# Designing an antibody Fv against a Spiruromorpha nuclear receptor protein

A tryptophan sits in a loop just beyond a helix bearing aromatic and arginine side chains. This is our site, on a nuclear receptor domain-containing protein from Spiruromorpha. Every structure and binding effect here is a computed estimate that experiments would have to confirm.

Our target: MDNSISPNGTTSATTSPNDTTDFCVVCGDKAIGKHYGAVACNGCKGFFRRSKFYFSVWQNLQYTCRFSKQCNIDKDHRNACRYCRFQKCLADGMKPEG

Our starting Fv, numbered sequentially along each chain: VH: QVKLVESGGGVVQPGRSLRLSCEASGFTDEDSITHWVRQAPGKGLEWVAVILDEEDEEYYADSVKGRFTISRDNSKNTVFMQMDSLRAEDTAVYYCHRLEEEHGKIEYYWGQGTLVTVSS VL: DIQMTQSPSTLSASVGDRVTITCRASQSIKTNVAWYQQKAGKAPKLLIYKASNLQSGVPSRFSGSGSETDFTLTISSLQPDDVATYYCQQSYYIHYTFGQGTKVEIK

The predicted pose of the binder on its target:
Amino acid sequence: MDNSISPNGTTSATTSPNDTTDFCVVCGDKAIGKHYGAVACNGCKGFFRRSKFYFSVWQNLQYTCRFSKQCNIDKDHRNACRYCRFQKCLADGMKPEG
Amino acid sequence: QVKLVESGGGVVQPGRSLRLSCEASGFTDEDSITHWVRQAPGKGLEWVAVILDEEDEEYYADSVKGRFTISRDNSKNTVFMQMDSLRAEDTAVYYCHRLEEEHGKIEYYWGQGTLVTVSS
Amino acid sequence: DIQMTQSPSTLSASVGDRVTITCRASQSIKTNVAWYQQKAGKAPKLLIYKASNLQSGVPSRFSGSGSETDFTLTISSLQPDDVATYYCQQSYYIHYTFGQGTKVEIK
């Protein structure tokens, strides 16, 4: 899979180290801290934990994308595609072993 | 105190419908997976359906696919199973069965069951 | 689908006997087997998960073993409270399948 497409690489570079407000690296919602190795909101923390649990229980479970595997994952649309949300969690540094 | 209670069973004629409910108390809803498992009188256990989370990802046994629909209402902490086009072969005690993840450990829970009888 | 073939269908033994129930999967499922005990008129009770892990609150006379296709539930010393039907279940796929059951009786 081509992973050269960044969700918003240049925009994330404008978030300076002096900003004390943390935002979820996955969806941009307000973050609650660092979880599974990445700064994440409660929604994406929970989603990643549930996904990890499902995959640990069953060998045949997979998320699928009904589109082109490039769904927009932001605060308002993150629930539209489980596949893309999970892929973005991984791409943005969340790790299953936390 | 963690508890699952099934309801909605009864006696119906073939071709009719029933809606089963599985109400949970004492659970954290976010972490649970809910299955329906049935047992015909004097027979073994048969898996029927599962629903995973609030996005309603669902899977069904071939014997019920197209006739049964599992769904969830998290505001009521309740999982439903709509059973349409019932057949005599669907006569069984229906159990809801829930898996929960708590601190990396999987916990297994079963309700007491609700009886569905499909007969003329 | 994964078929789980359980044997024997019925088993009659004396109090204190070692009891062995076997379950064979139609394909490799690694260690993804659960064992349940069901007493008449009651819901199933989980005994063993992931082939060999004893569920909390289950007496230590119960044990499980096996991997891939061949699995065993053992009761080291049968007690009257163990009269029940026992089921194996594959947990490898989300669409579970159960063995046909083994009814255990006291002579």

At the outset, VH Glu30 and Asp31 form salt bridges with target Arg49, and VH Glu57 with target Arg82. VH side chains cover the target's Phe53, Tyr54 and Val57, and both chains meet its tryptophan, Trp58. Binder residues carry a VH or VL label; the others belong to the target.

## Trial 1: VH serine 32 to aspartate

We begin with a serine that has no steady contact. With aspartate, predicted binding is weaker. The complex cannot be placed reliably, so the cause stays open.

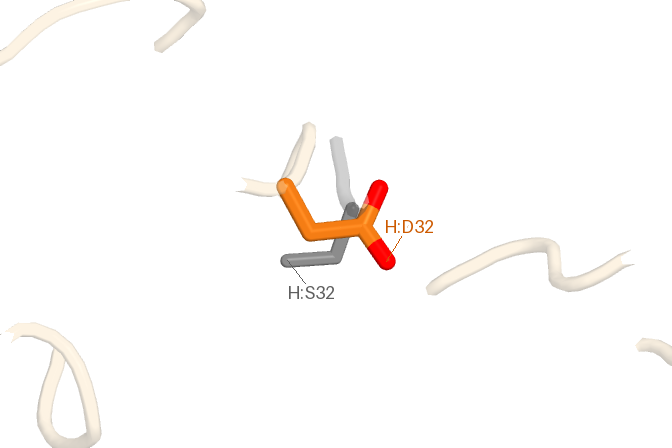
VH serine 32 to aspartate, overlaid on the earlier pose, with the old side chain gray and the new orange; target residues, elsewhere blue, are too distant to draw. Each close-up shows one of several predicted models, with close polar atoms joined by dashes; the text counts only contacts that most of the models share.

## Trial 2: VL tyrosine 92 to glutamine and tyrosine 96 to isoleucine

These tyrosines rest against Gln59 and Trp58, respectively. Replacing both is expected to reduce affinity. No dependable pose emerges; lost aromatic packing may matter, but we cannot separate the mutations.

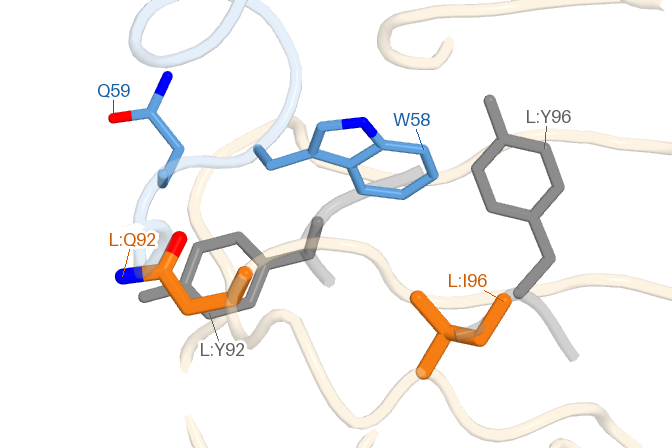
VL tyrosine 92 to glutamine and tyrosine 96 to isoleucine, with target Trp58 and Gln59.

## Trial 3: VL isoleucine 94 to proline

This isoleucine lies against Trp58. The proline variant is a poorer predicted binder, and its pose is uncertain. Proline restricts the backbone, which may not suit the loop with its present neighbors.

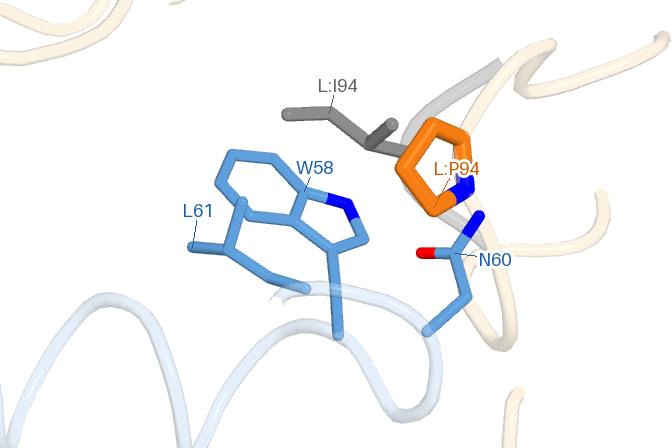
VL isoleucine 94 to proline, overlaid on the earlier pose, with target Trp58, Asn60 and Leu61.

## Trial 4: VH isoleucine 33 to phenylalanine

VH Ile33 nestles among Phe53, Tyr54 and Trp58. Phenylalanine is predicted to impair binding. We get no trustworthy pose, though a rigid ring could be awkward in this space.

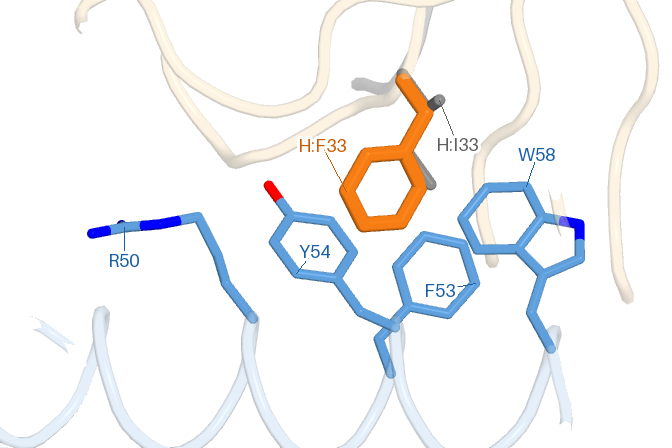
VH isoleucine 33 to phenylalanine, overlaid on the earlier pose, with target Arg50, Phe53, Tyr54 and Trp58.

## Trial 5: VH aspartate 53 to asparagine and VL tyrosine 93 to asparagine

The aspartate only grazes Arg50 and Tyr54, while the tyrosine leans on Asn60. Predicted binding is stronger, and we carry both mutations forward.

VH Asn53 packs against Arg50 and makes a backbone hydrogen bond to Tyr54; VL Asn93 just brushes Trp58. VL Lys50 gains a hydrogen bond to the Ser56 backbone, while VH Glu30 loses its salt bridge. The new hydrogen bonds may outweigh that loss, but neither mutation can claim the credit alone.

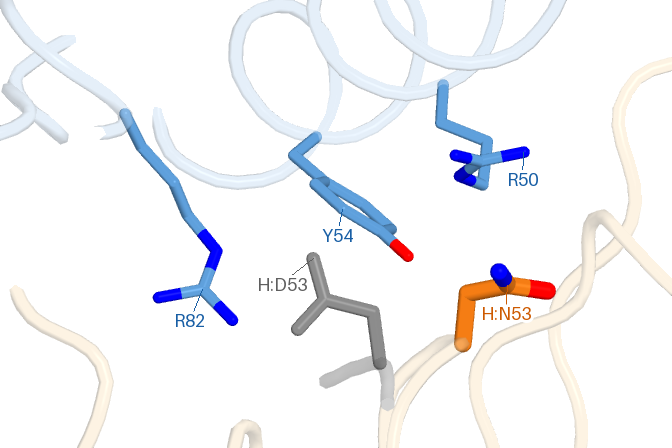
VH aspartate 53 to asparagine, with target Arg50, Tyr54 and Arg82.

## Trial 6: VH isoleucine 33 to valine and VL tyrosine 92 to histidine

In the best design so far, VH Ile33 also reaches Val57, and VL Tyr92 lies against Asn60. This pair is expected to reduce affinity. Histidine holds on to Asn60 and adds a backbone hydrogen bond, but valine gives up Phe53 and Val57. The shorter side chain may underfill the patch, although histidine could contribute too.

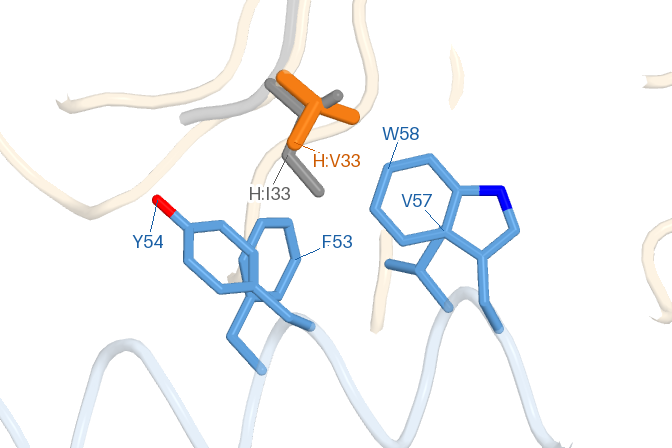
VH isoleucine 33 to valine, with target Phe53, Tyr54, Val57 and Trp58.

## Trial 7: VH histidine 103 to glutamate and VL isoleucine 94 to proline

The histidine has no stable partner; the isoleucine still meets Trp58. Predicted binding is much weaker. Without a credible pose, we cannot apportion the loss.

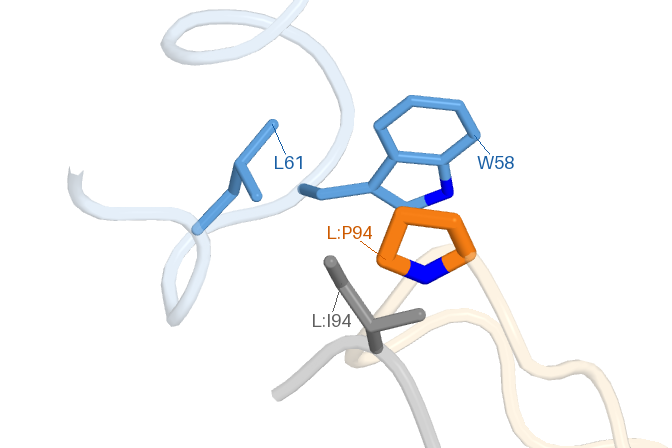
VL isoleucine 94 to proline, with target Trp58 and Leu61.

## Trial 8: VH serine 32 to aspartate

The serine now skims Phe53. Aspartate here gives a poorer predicted binder. It skims the same ring, so contacts explain little; perhaps a charge is costly beside an aromatic surface.

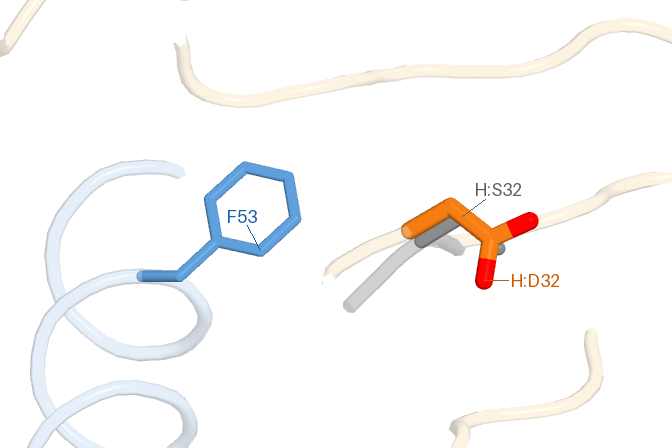
VH serine 32 to aspartate, with target Phe53.

## Trial 9: VH serine 32 to aspartate and glutamate 101 to phenylalanine

Both original residues meet Phe53, the serine only faintly. Predicted binding is essentially unchanged, and we keep neither mutation. The aspartate remains marginal, but VH Phe101 spreads across Arg49, Lys52 and Phe53, with a backbone hydrogen bond to Arg49. Since aspartate alone is unfavorable, the ring seems to compensate.

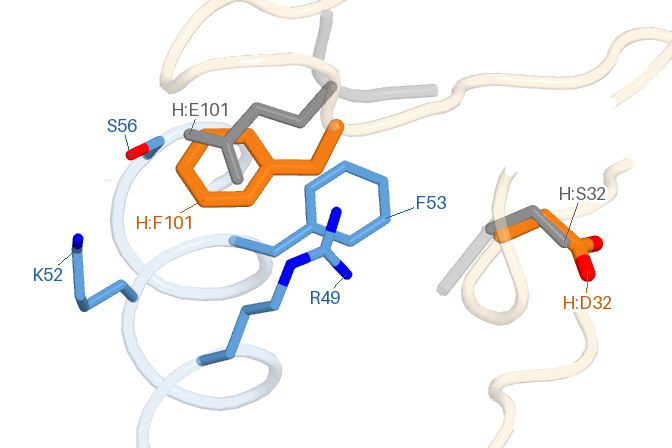
VH serine 32 to aspartate and glutamate 101 to phenylalanine, with target Arg49, Lys52, Phe53 and Ser56.

## Trial 10: VH isoleucine 33 to phenylalanine

We revisit this mutation with the isoleucine touching Phe53, Tyr54, Val57 and Trp58. It is predicted to impair binding severely. The pose is unresolved, so poor fit remains a guess.

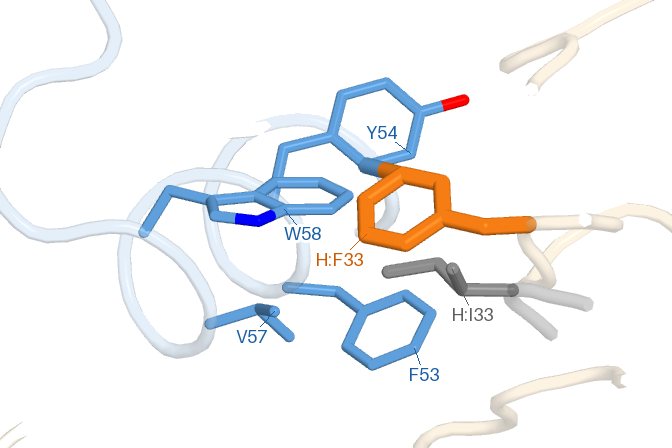
VH isoleucine 33 to phenylalanine, with target Phe53, Tyr54, Val57 and Trp58.

## Trial 11: VH glutamate 54 to methionine and VL tyrosine 92 to phenylalanine

The glutamate forms a salt bridge with Arg82, and the tyrosine contacts Asn60. Expected affinity stays about level, so the best design so far stands. Methionine lies against Arg50, while phenylalanine packs against Gln59 and Asn60 with backbone hydrogen bonds to both. These gains may offset losing the salt bridge and VH Asn53's hydrogen bond.

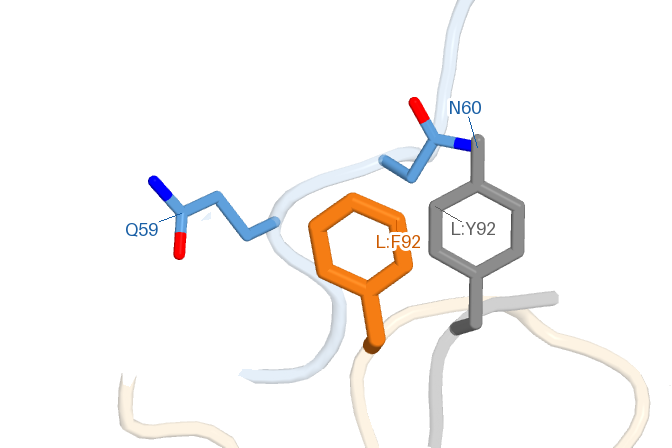
VL tyrosine 92 to phenylalanine, with target Gln59 and Asn60.

## Trial 12: VL isoleucine 94 to proline and tyrosine 96 to glutamate

The isoleucine sits against Trp58, which the tyrosine now scarcely reaches. Together, the mutations are expected to enhance affinity, and both go forward.

Proline contacts Trp58 and Leu61. Glutamate packs against Trp58 and hydrogen bonds to it, plausibly through the indole NH. VL Lys50 switches its hydrogen bond to the Val57 backbone. Proline fared poorly alongside VL Tyr96, so its effect seems to depend on context; glutamate is never tested alone.

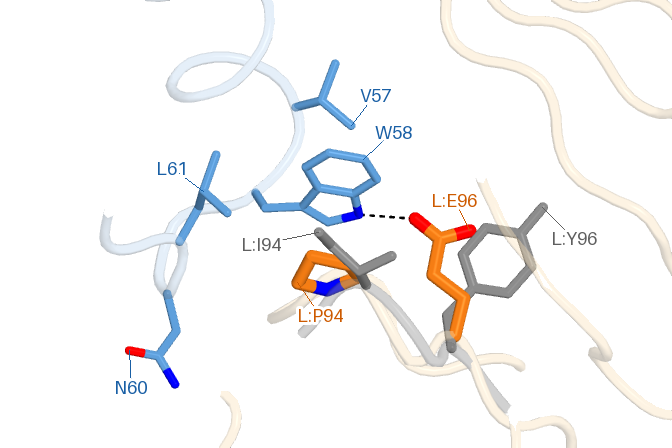
VL isoleucine 94 to proline and tyrosine 96 to glutamate, with target Val57, Trp58, Asn60 and Leu61.

## Trial 13: VH glutamate 55 to lysine and VL proline 94 to phenylalanine

The glutamate rests on Arg82, the proline on Trp58 and Leu61. This variant is a far poorer predicted binder. Phenylalanine retains proline's partners, but lysine finds none. The pose shifts: VH Asp31 loses its Arg49 salt bridge, and VH Ile33 leaves Phe53 and Val57. Charge repulsion, added bulk or both could be responsible.

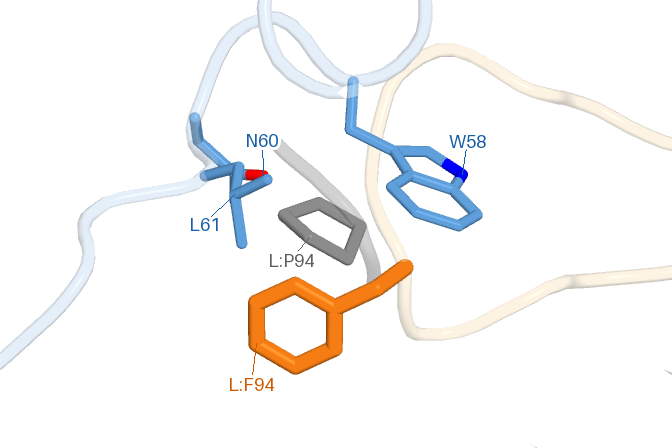
VL proline 94 to phenylalanine, with target Trp58, Asn60 and Leu61.

## Trial 14: VH isoleucine 33 to phenylalanine

In the updated design, the isoleucine still spans Phe53, Tyr54, Val57 and Trp58. With phenylalanine, predicted binding is far weaker. The ring touches the same residues, yet VH Leu99 loses Val57, and VL Asn93 loses both Asn60 and a backbone hydrogen bond to Trp58. Its bulk may push neighboring contacts apart.

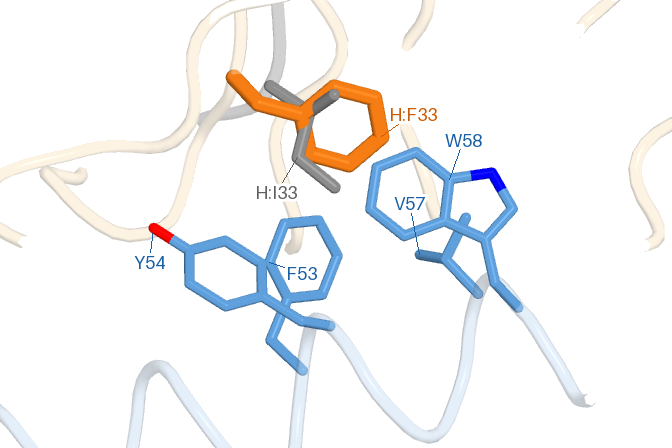
VH isoleucine 33 to phenylalanine, with target Phe53, Tyr54, Val57 and Trp58.

## Trial 15: VH serine 32 to aspartate

Here the serine lightly touches Phe53 and Tyr54. Aspartate is expected to reduce affinity sharply. No reliable pose results, although charge beside those rings remains a plausible cost.

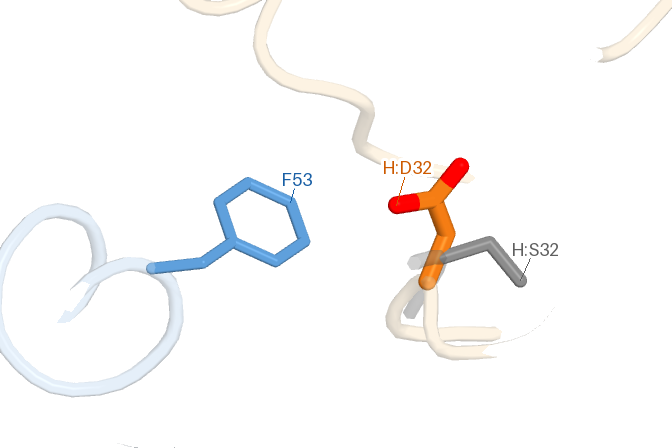
VH serine 32 to aspartate, overlaid on the earlier pose, with target Phe53.

## Trial 16: VH tyrosine 59 to arginine and leucine 99 to isoleucine

The tyrosine grazes Leu61, and the leucine contacts Val57. The pair is predicted to impair binding. Both replacements keep those partners, so the contacts offer no explanation.

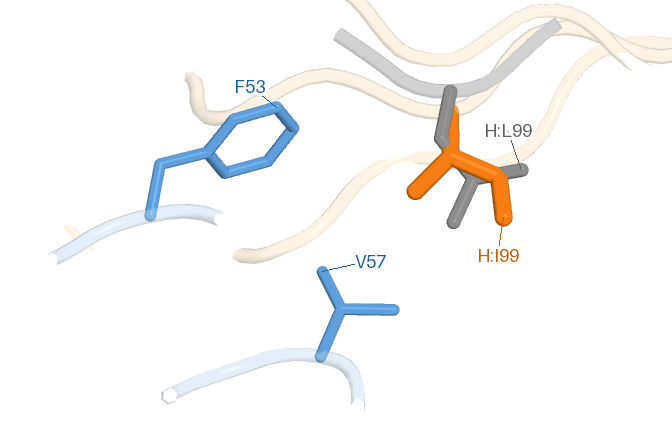
VH leucine 99 to isoleucine, with target Phe53 and Val57.

## Trial 17: VH isoleucine 33 to lysine

Now lysine replaces the isoleucine amid Phe53, Tyr54, Val57 and Trp58. Predicted binding is much weaker. The pose is doubtful, but burying a charge among hydrophobic residues would probably be expensive.

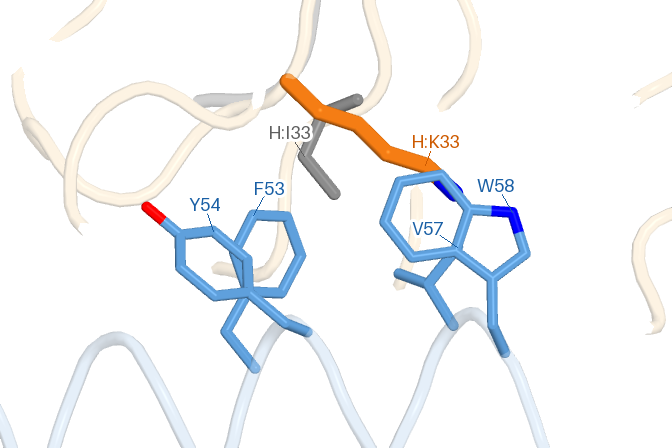
VH isoleucine 33 to lysine, overlaid on the earlier pose, with target Phe53, Tyr54, Val57 and Trp58.

## Trial 18: VH glutamate 57 to leucine

This glutamate packs against Arg82 and forms a salt bridge with it. Leucine yields a better predicted binder, and we keep it. It contacts Tyr63 as well as Arg82, while VH Glu55 gains a backbone hydrogen bond to Arg82. Nonpolar packing here seems worth more than the salt bridge, which must pay for displacing water.

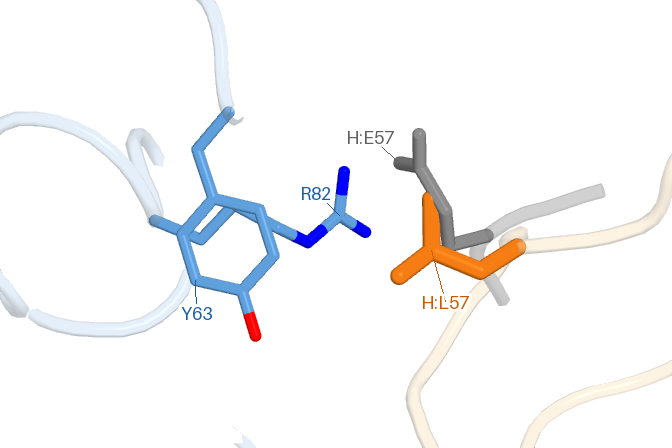
VH glutamate 57 to leucine, with target Tyr63 and Arg82.

## What this target wants from a binder

The best design overall carries VH Asn53 and Leu57 with VL Asn93, Pro94 and Glu96. Its predicted binding is far stronger than the starting design's, and its modelled interface is moderately confident.

Its sequence: VH: QVKLVESGGGVVQPGRSLRLSCEASGFTDEDSITHWVRQAPGKGLEWVAVILNEEDLEYYADSVKGRFTISRDNSKNTVFMQMDSLRAEDTAVYYCHRLEEEHGKIEYYWGQGTLVTVSS VL: DIQMTQSPSTLSASVGDRVTITCRASQSIKTNVAWYQQKAGKAPKLLIYKASNLQSGVPSRFSGSGSETDFTLTISSLQPDDVATYYCQQSYNPHETFGQGTKVEIK

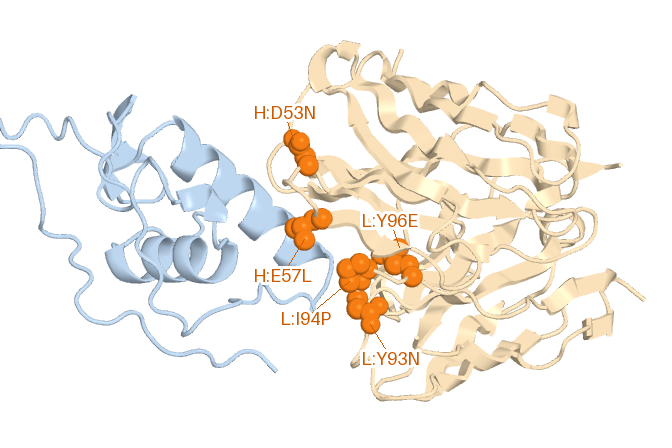
The whole final complex, target pale blue and binder pale orange, with side chains that differ from the start as orange spheres.

The predictions favor a snug hydrophobic fit over Phe53, Tyr54, Val57 and Trp58, centered on isoleucine at VH 33 and supported by VH Leu52 and Leu99. Around Trp58, they favor VL Pro94 paired with hydrogen-bonding VL Glu96, while aromatic VL Tyr92 lies along Gln59 and Asn60. The two asparagines, favored as a pair, make backbone hydrogen bonds to Tyr54 and Trp58.

Acidic VH Glu30, Asp31 and Glu54 complement Arg49 and Arg50 in the final model, but beside Tyr63 and Arg82, leucine is preferred at VH 57.

The predictions argue against a ring or a positive charge at VH 33, and against aspartate alone at VH 32. Judged only as pairs, they also disfavor VH Val33 with VL His92, and VH Lys55 with VL Phe94.